# Reading an Antibody Interface with the Toxin RelE

An exposed phenylalanine sits on a helix of RelE, an addiction module toxin from Alphaproteobacteria, in a site that also contains several arginines. The binder is an antibody Fv, numbered sequentially along each chain. All structures and outcomes here are computed, with no measured affinities behind them.

Target: MAEVVWSRRALSDLFAIRAYIGQFSPLAAQRMARRLRVAGDSLVNHPDRGRLVTATIRELVVISPYIIRYQITGDRVNVIRIRHAAQL

Starting template: VH: QVQLQQSGPRLVRPSQTLSLTCAISGDSVSSRGAFWSWIRQSPSRGLEWLGRTSVAIEGYNDYAVSVKSRITVNPDTSRNQFTLQLNSVTPEDTALYYCARGKFQPLSSLTYFDYWGQGTLVTVSS VL: QSALTQPASVSGSPGQSITISCTGTSSNIGDDDSVSWYQQHPDKAPKVLLYETSKRPSGVSSRFSGSKSGNTASLTISGLQAEDQADYHCSSITDDGDVVFGGGTKLTVL

Structure prediction before any mutation:
């Protein structure tokens, strides 16, 4: 893969998670936001390791309770959402 | 008890900058877990979210696509307020402008607006 | 033209239940999207009724409930009262990151 691109919505999700956790612990918020960003950016390597949830959408489920939702388009990985596992 | 008090001019000429202020009492503009937002309402367009800022997330602003080239939302921690600047206004920017506190949610990036200012009707006309 | 479609008006009698719909697309009211609901009385600012589709903030009556199915969210008001006569707006966030509102529904209590 040549690059990982974060959608405006995915970045909004990341900042909302950081802000929510930051109400309780600013340090925990920064750590979680960095872990999520690093995990999403790591999809440049082995991008097909996330589970398929549709024909084109995959989910990376390595940072509980958050799930990184992404699509692969050509040689680009598009991070499209970060959702909470309890969201259904 | 949180209150948001708006101030600013009610008439703005086309091509000028619309500037409004929202003063906060009962909370801090630096409060963790809140976004400070501007929303406008008109008969033809209904409610429109314009943008938001957070002091707790330094440098964070997020603006609606339709206005992002013209809008600035700035917090002011020394006065416990935040402002709207909308450049190059036209008559289509005539609306009732609200400031609001947006609360974060654990399961969604959609904030909800739990406290609103009283509204400022701004007319853009020559 | 609103990104979210609501009926222009609904009506009901005191004591009845009514439902207000809010229909979008998979890009704003999809499986993993949440909806908020606001009540607005004449000449007043909106007041939040529901967030995360079905949760009530402190101080909001249990008569207000919400659900989502497919691309449609629903606000149900049970035990209608005269004070429920107001405009009702739904809100969501799009895949592009914009917060959007429905066109609003005027509720008349007869």
């Amino acid at each position: 893969m040549a690059e990982v691109v974060w959608s405006r919505r995915a970045l909004s999700d990341l900042f909302a998670i950081r802000a929510y956790i930051g109400q309780f612990s600013p340090l925990a918020a920064q750590r979680m936001a960095r872990r999520l960003r690093v995990a999403g950016d790591s999809l440049v390597n082995h991008p097909d390791r996330g589970r398929l949830v549709t024909a084109t959408i995959r989910e990376l489920v390595v940072i509980s309770p958050y799930i990184i939702r992404y699509q692969i388009t050509g040689d680009r990985v598009n991070v499209i959402r970060i959702r909470h596992a309890a969201q259904l | 008890q949180v209150q948001l008090q708006q101030s600013g001019p009610r008439l703005v000429r086309p091509s000028q900058t619309l500037s409004l202020t929202c003063a906060i009492s009962g909370d801090s503009v630096s409060s963790r877990g809140a976004f400070w937002s501007w929303i406008r309402q008109s008969p033809s367009r209904g409610l429109e979210w314009l943008g938001r800022t957070s002091v707790a997330i330094e440098g964070y602003n997020d603006y609606a696509v339709s206005v992002k080239s013209r809008i600035t939302v700035n917090p002011d921690t020394s006065r416990n307020q935040f402002t709207l600047q909308l450049n190059s206004v036209t008559p289509e920017d005539t609306a009732l402008y609200y400031c609001a506190r947006g609360k974060f949610q654990p399961l969604s990036s959609l904030t909800y607006f739990d406290y609103w200012g009283q509204g400022t009707l701004v007319t853009v006309s020559s | 033209q609103s990104a979210l479609t609501q009926p222009a008006s609904v009506s009901g009698s005191p004591g009845q239940s009514i439902t207000i719909s809010c229909t979008g697309t998979s890009s704003n009211i999809g499986d993993d999207d949440s909806v908020s609901w606001y009540q607005q009385h004449p000449d007043k600012a909106p007041k939040v009724l529901l967030y995360e589709t079905s949760k009530r903030p402190s101080g909001v009556s249990s008569r207000f409930s919400g659900s989502k199915s497919g691309n449609t969210a629903s606000l149900t008001i049970s035990g209608l009262q005269a004070e429920d006569q107001a405009d009702y707006h739904c809100s969501s966030i799009t895949d592009d990151g914009d917060v959007v509102f429905g066109g609003g529904t005027k509720l008349t209590v007869l």

## Heavy-chain F104P and S109D

In CDR-H3, F104 rests on target A16, A19 and Y20, while S109 hydrogen-bonds to target R9 and D13. Could these mutations cost the binder some grip?

Result: No, the predicted grip tightens, and this design becomes the template. Heavy-chain D109 forms salt bridges with target R9 and R81, perhaps outweighing repulsion from D13. The proline retains target A19 and Y20.

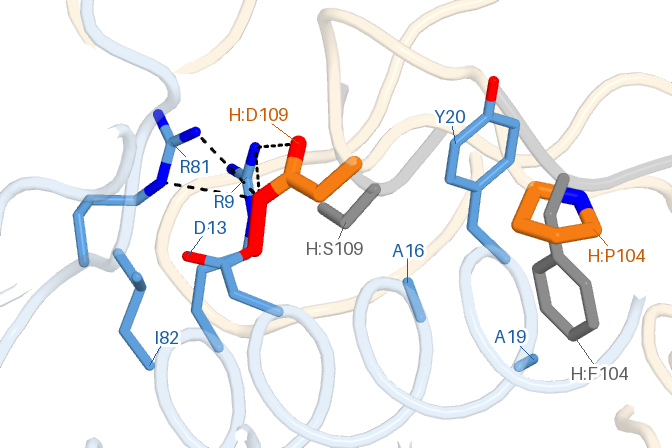
Heavy-chain F104P and S109D (old gray, new orange) beside target R9, Y20 and R81 (blue). These views use one predicted model apiece and draw its polar contacts as dashes; the text goes by what most predictions agree on, which may be fewer bonds.

## Heavy-chain Q105L and light-chain D32W

Heavy-chain Q105 grazes target Y20; light-chain D32, in CDR-L1, pairs with target R69 and R81. Is binding tightened or loosened?

Result: Greatly loosened, by prediction. Tryptophan lies against the arginines without balancing their charge, and target R9 loses its salt bridges to heavy-chain D109 and light-chain D33, a likely cost.

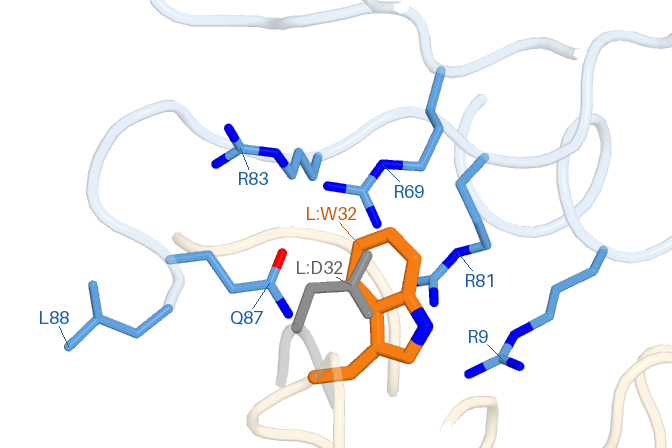
Light-chain D32W beside target R69, R81 and R83.

## Heavy-chain P104L and light-chain D32E

Heavy-chain P104 touches target A19 and Y20; light-chain D32 bridges target R69 and R81. Does binding survive intact?

Result: No, predicted binding weakens sharply. Leucine loses target Y20. Glutamate pairs with target R9, R81 and R83, while light-chain D33 loses R9, so preserving charge seems insufficient here.

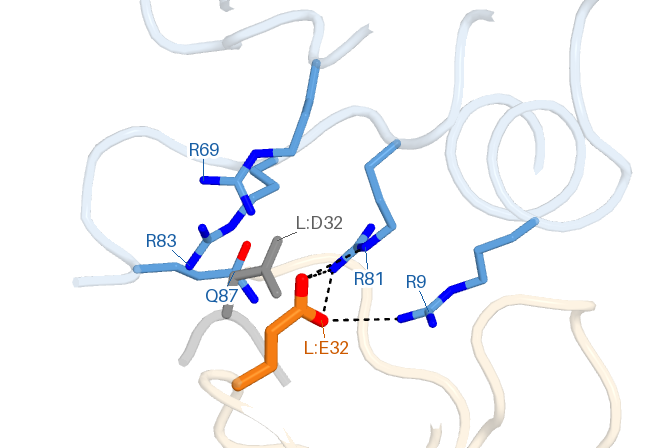
Light-chain D32E beside target R9, R81 and R83.

## Heavy-chain G33I and S108Y

G33 in CDR-H1 skims target A19 and Q23; S108 in CDR-H3 brushes target Q87. Could larger side chains cost some grip?

Result: No, the modelled grip stays about the same, and the template stands. Isoleucine meets target G22 and Q23, and tyrosine reaches a patch including I17, Y66 and H84. Lost hydrogen bonds to target S12 and Q23 may offset this.

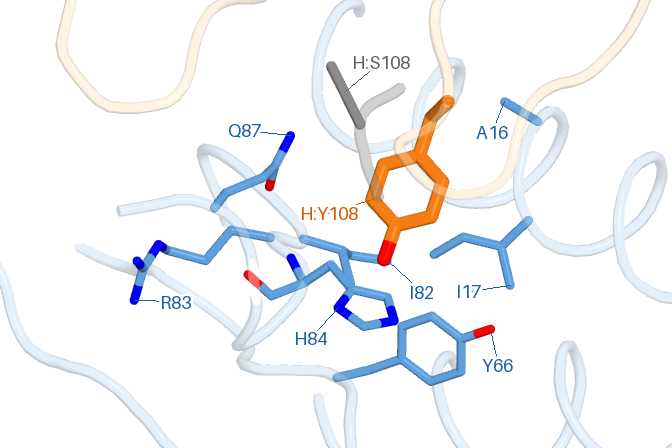
Heavy-chain S108Y beside target I17, Y66 and H84.

## Light-chain D32L and G97P

D32 pairs with target R69 and R81; G97, in CDR-L3, makes a backbone hydrogen bond to target R8. Do these mutations tighten or loosen binding?

Result: They loosen it greatly in the model. Proline contacts target R8 and R9, but leucine hardly reaches the arginines and light-chain D33 loses its salt bridges, probably leaving positive charge poorly matched.

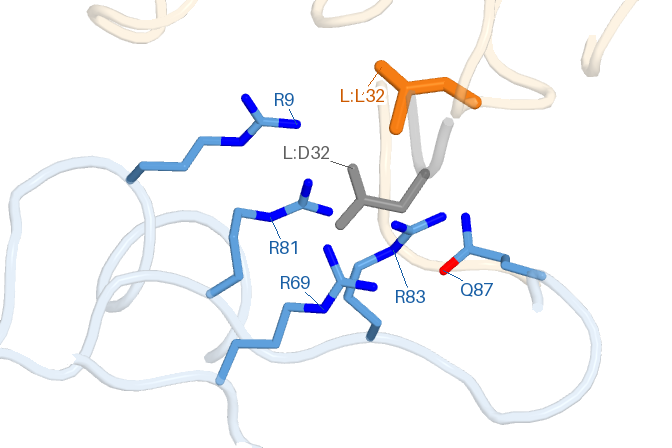
Light-chain D32L beside target R9, R81 and R83.

## Heavy-chain I57Y and light-chain T94D

Heavy-chain I57, in CDR-H2, leans on target F15; light-chain T94 has a backbone hydrogen bond to target R9. Does binding survive intact?

Result: Yes, and it is predicted to improve, making this the template. Tyrosine spans target F15, R18 and A19. Aspartate keeps the backbone bond and may suit the positive surroundings; either mutation could be responsible.

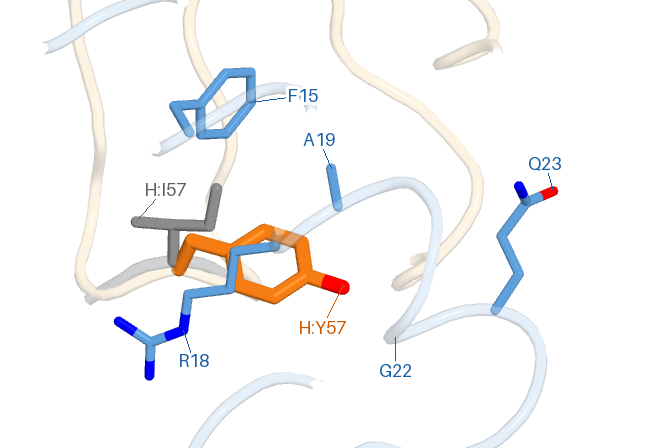
Heavy-chain I57Y beside target F15, R18 and A19.

## Heavy-chain Y60W and light-chain D32Y

Heavy-chain Y60 touches target F15; light-chain D32 engages target R69, R81, R83 and Q87. Could these mutations cost some grip?

Result: Yes, the computed grip loosens severely. Tryptophan keeps target F15 and adds S12. Tyrosine cannot form salt bridges, and light-chain D33 again loses target R9, plausibly the larger effects.

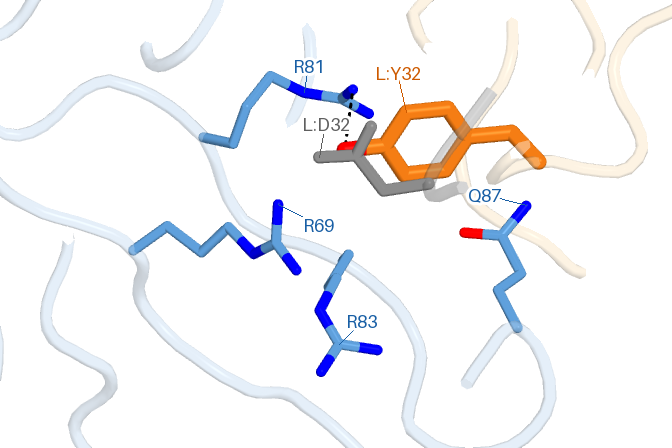
Light-chain D32Y beside target R81, R83 and Q87.

## Heavy-chain Y57I and Q105T

Y57 covers target F15, R18 and A19, while Q105 just brushes target Y20. Is binding tightened or loosened?

Result: Tightened, by prediction, and both mutations enter the template. The restored isoleucine touches target F15 and R18, and threonine still only grazes Y20. The contacts do not explain the gain.

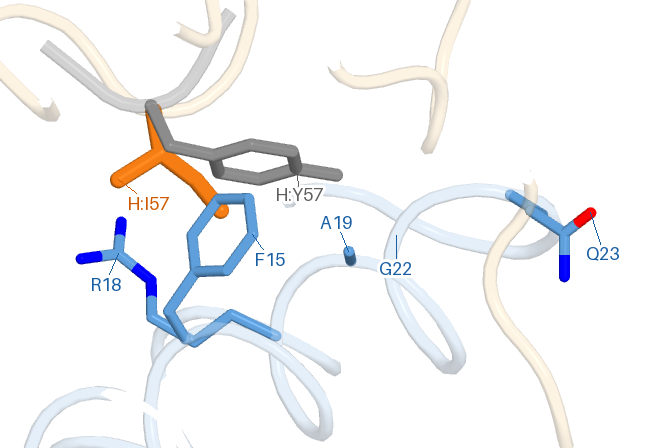
Heavy-chain Y57I beside target F15, R18 and A19.

## Heavy-chain I57Y and L110F

I57 contacts target F15 and R18; L110, in CDR-H3, nestles against target S12, F15 and A16. Does binding survive intact?

Result: No, modelled binding weakens. Both new rings lose target F15. Since this tyrosine appeared in an improved design, the phenylalanine or the combination may fit poorly.

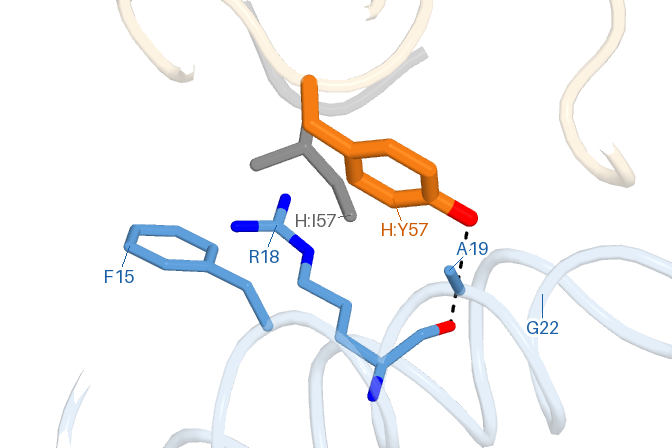
Heavy-chain I57Y beside target F15, R18 and A19.

## Heavy-chain F35L and S108T

F35, in CDR-H1, rests on target F15; S108 skims target D13, A16 and I17. Could this pair cost some grip?

Result: Yes, the predicted grip loosens greatly. Leucine keeps target F15, and threonine gains hydrogen bonds to R81 and I82. However, heavy-chain L110 loses target S12, F15 and A16, suggesting a costly loop shift.

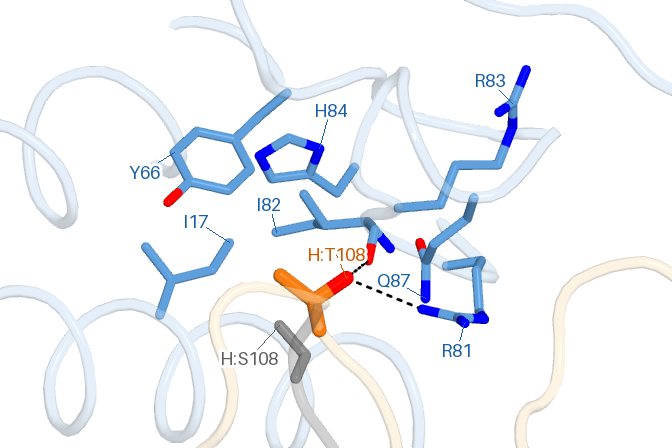
Heavy-chain S108T beside target I17, Y66, R81 and I82.

## Heavy-chain R52N and light-chain G97A

Heavy-chain R52 lightly touches target S12 and F15, as light-chain G97 does target R8 and R9. Is binding tightened or loosened?

Result: Loosened, according to the model. Alanine settles against both arginines, but asparagine finds no stable contact. Lost reach or the loss of glycine's flexibility could be responsible.

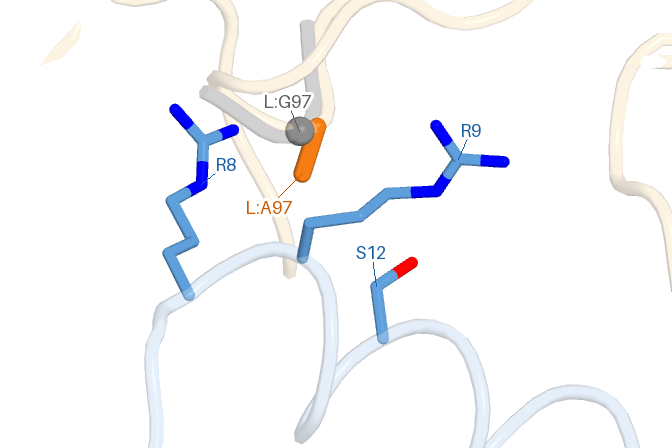
Light-chain G97A beside target R8, R9 and S12.

## Heavy-chain R32H and light-chain D96E

Heavy-chain R32 lies against target Q23 and P26; light-chain D96 makes a backbone hydrogen bond to target R8. Does binding survive intact?

Result: Yes, predicted binding is about the same, and the template stays. Histidine retains target P26, and glutamate keeps the backbone bond, which probably depends little on the side chain.

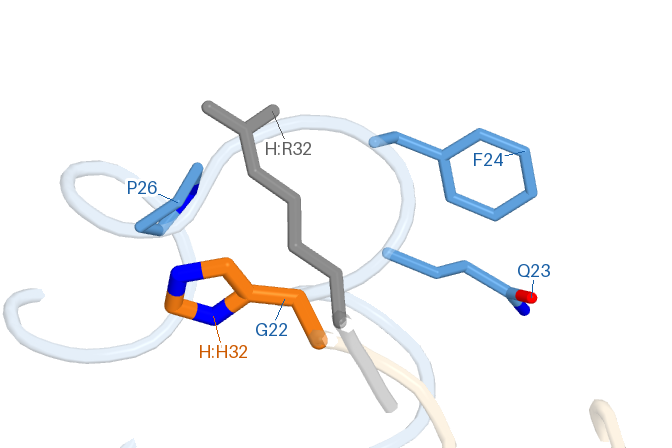
Heavy-chain R32H beside target Q23 and P26.

## Heavy-chain G33W and light-chain D32Q

Heavy-chain G33 grazes target A19 and Q23; light-chain D32 bridges target R69 and R81. Could these mutations cost some grip?

Result: No, the computed grip stays roughly as before, and the template is kept. Glutamine gives up the salt bridges but hydrogen-bonds to target R9, which light-chain D33 still holds. Tryptophan's packing against target A19 and Q23 may compensate.

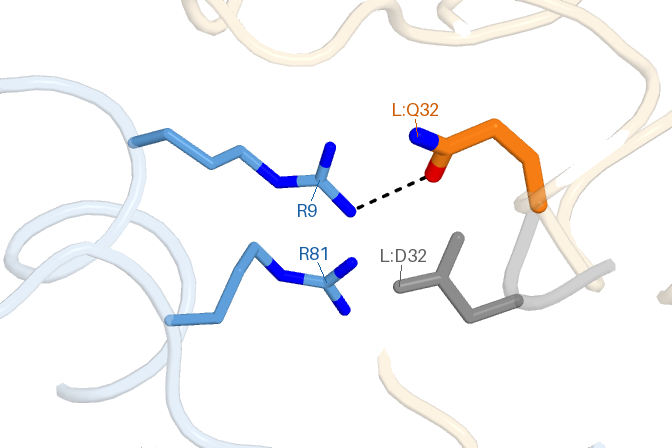
Light-chain D32Q near target R9 and R81, with the old binder overlaid on the new pose.

## Heavy-chain P104F and light-chain G97L

Heavy-chain P104 sits on target A19, Y20 and Q23; light-chain G97 skims target R8 and R9. Is binding tightened or loosened?

Result: Greatly loosened, by prediction. The design cannot be placed reliably on the target, so contacts offer no explanation.

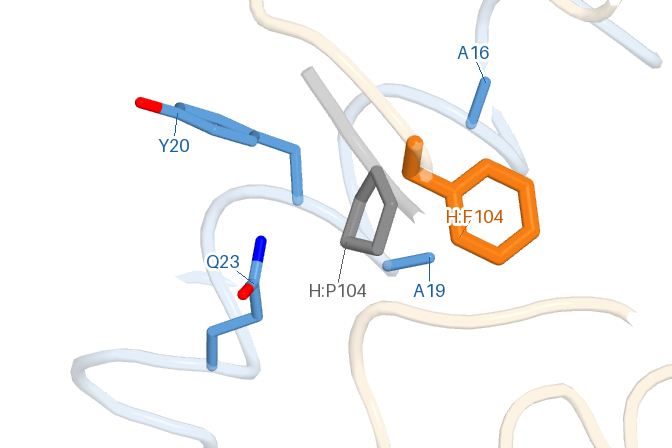
Heavy-chain P104F with target A19, Y20 and Q23.

## Heavy-chain S54F and light-chain D32Y

Heavy-chain S54, in CDR-H2, touches target F15; light-chain D32 pairs with target R69 and R81. Does binding survive intact?

Result: No, modelled binding weakens sharply. Phenylalanine adds target A19, and tyrosine hydrogen-bonds to R69. The salt bridges lost at light-chain positions 32 and 33 probably matter more.

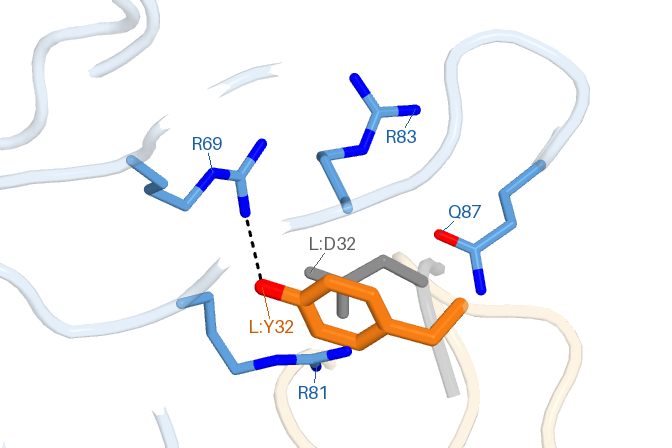
Light-chain D32Y beside target R69, R81 and R83.

## Light-chain D96G and G97F

D96 makes a backbone hydrogen bond to target R8, and G97 brushes target R8 and R9. Could this pair cost some grip?

Result: Yes, the predicted grip loosens. That bond persists and phenylalanine contacts both arginines, but light-chain D94 loses its backbone bond to target R9, hinting at a distorted loop.

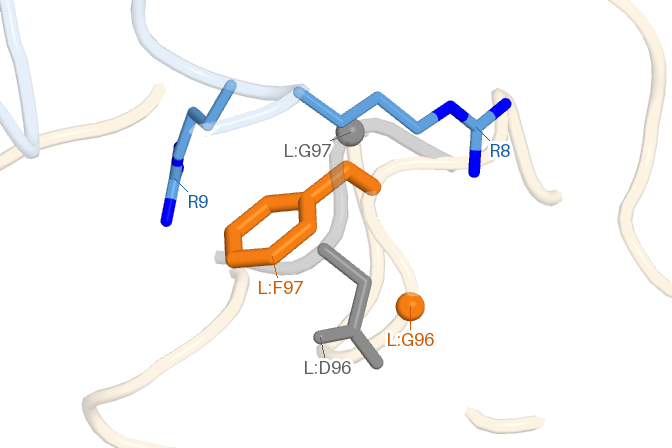
Light-chain D96G and G97F beside target R8 and R9.

## Heavy-chain F35L and light-chain D33M

Heavy-chain F35 contacts target F15; light-chain D33 forms a salt bridge with target R9. Is binding tightened or loosened?

Result: Loosened, in the model. Leucine retains target F15, while neutral methionine scarcely reaches R9, making the missing salt bridge a likely contributor.

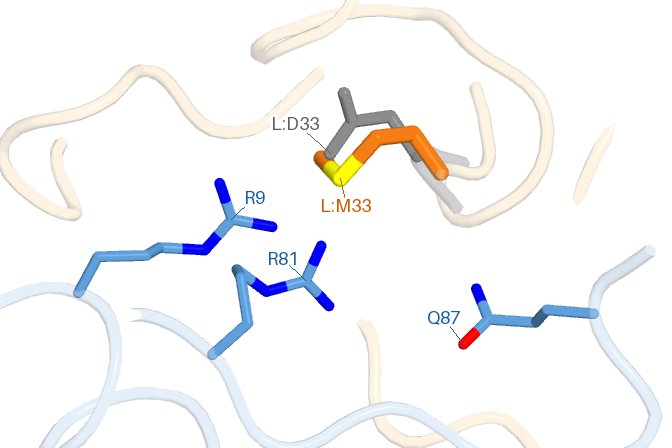
Light-chain D33M beside target R9, R81 and Q87.

## What RelE wants from a binder

The best design carries heavy-chain F104P, Q105T and S109D with light-chain T94D, and is predicted to bind far better than the start.

Its sequence: VH: QVQLQQSGPRLVRPSQTLSLTCAISGDSVSSRGAFWSWIRQSPSRGLEWLGRTSVAIEGYNDYAVSVKSRITVNPDTSRNQFTLQLNSVTPEDTALYYCARGKPTPLSDLTYFDYWGQGTLVTVSS VL: QSALTQPASVSGSPGQSITISCTGTSSNIGDDDSVSWYQQHPDKAPKVLLYETSKRPSGVSSRFSGSKSGNTASLTISGLQAEDQADYHCSSIDDDGDVVFGGGTKLTVL

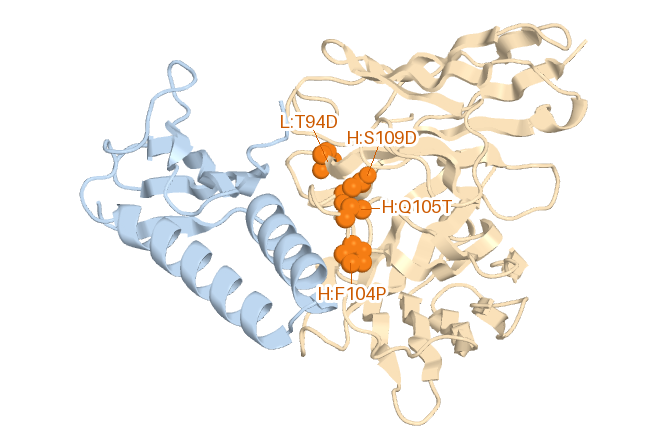
The whole complex, with target pale blue, binder pale orange and side chains differing from the start as orange spheres.

The predictions favor aspartates facing the target's arginines: heavy-chain D62 and light-chain D98 at R8, light-chain D33 at R9, and light-chain D32 at R69 and R81. Along the helix, they favor heavy-chain F35, I57, Y60 and L110 as hydrophobic partners for target F15, with compact heavy-chain P104 and P106 against target Y20.

Because mutations come in pairs, individual effects remain uncertain. Still, the predictions favor keeping glycine at light-chain 97 and avoiding aromatics, leucine or glutamate at light-chain 32, where glutamine appears tolerable in one pairing. They also disfavor extra packing gained at the expense of light-chain D33's salt bridge to target R9 or heavy-chain L110's seat on the helix.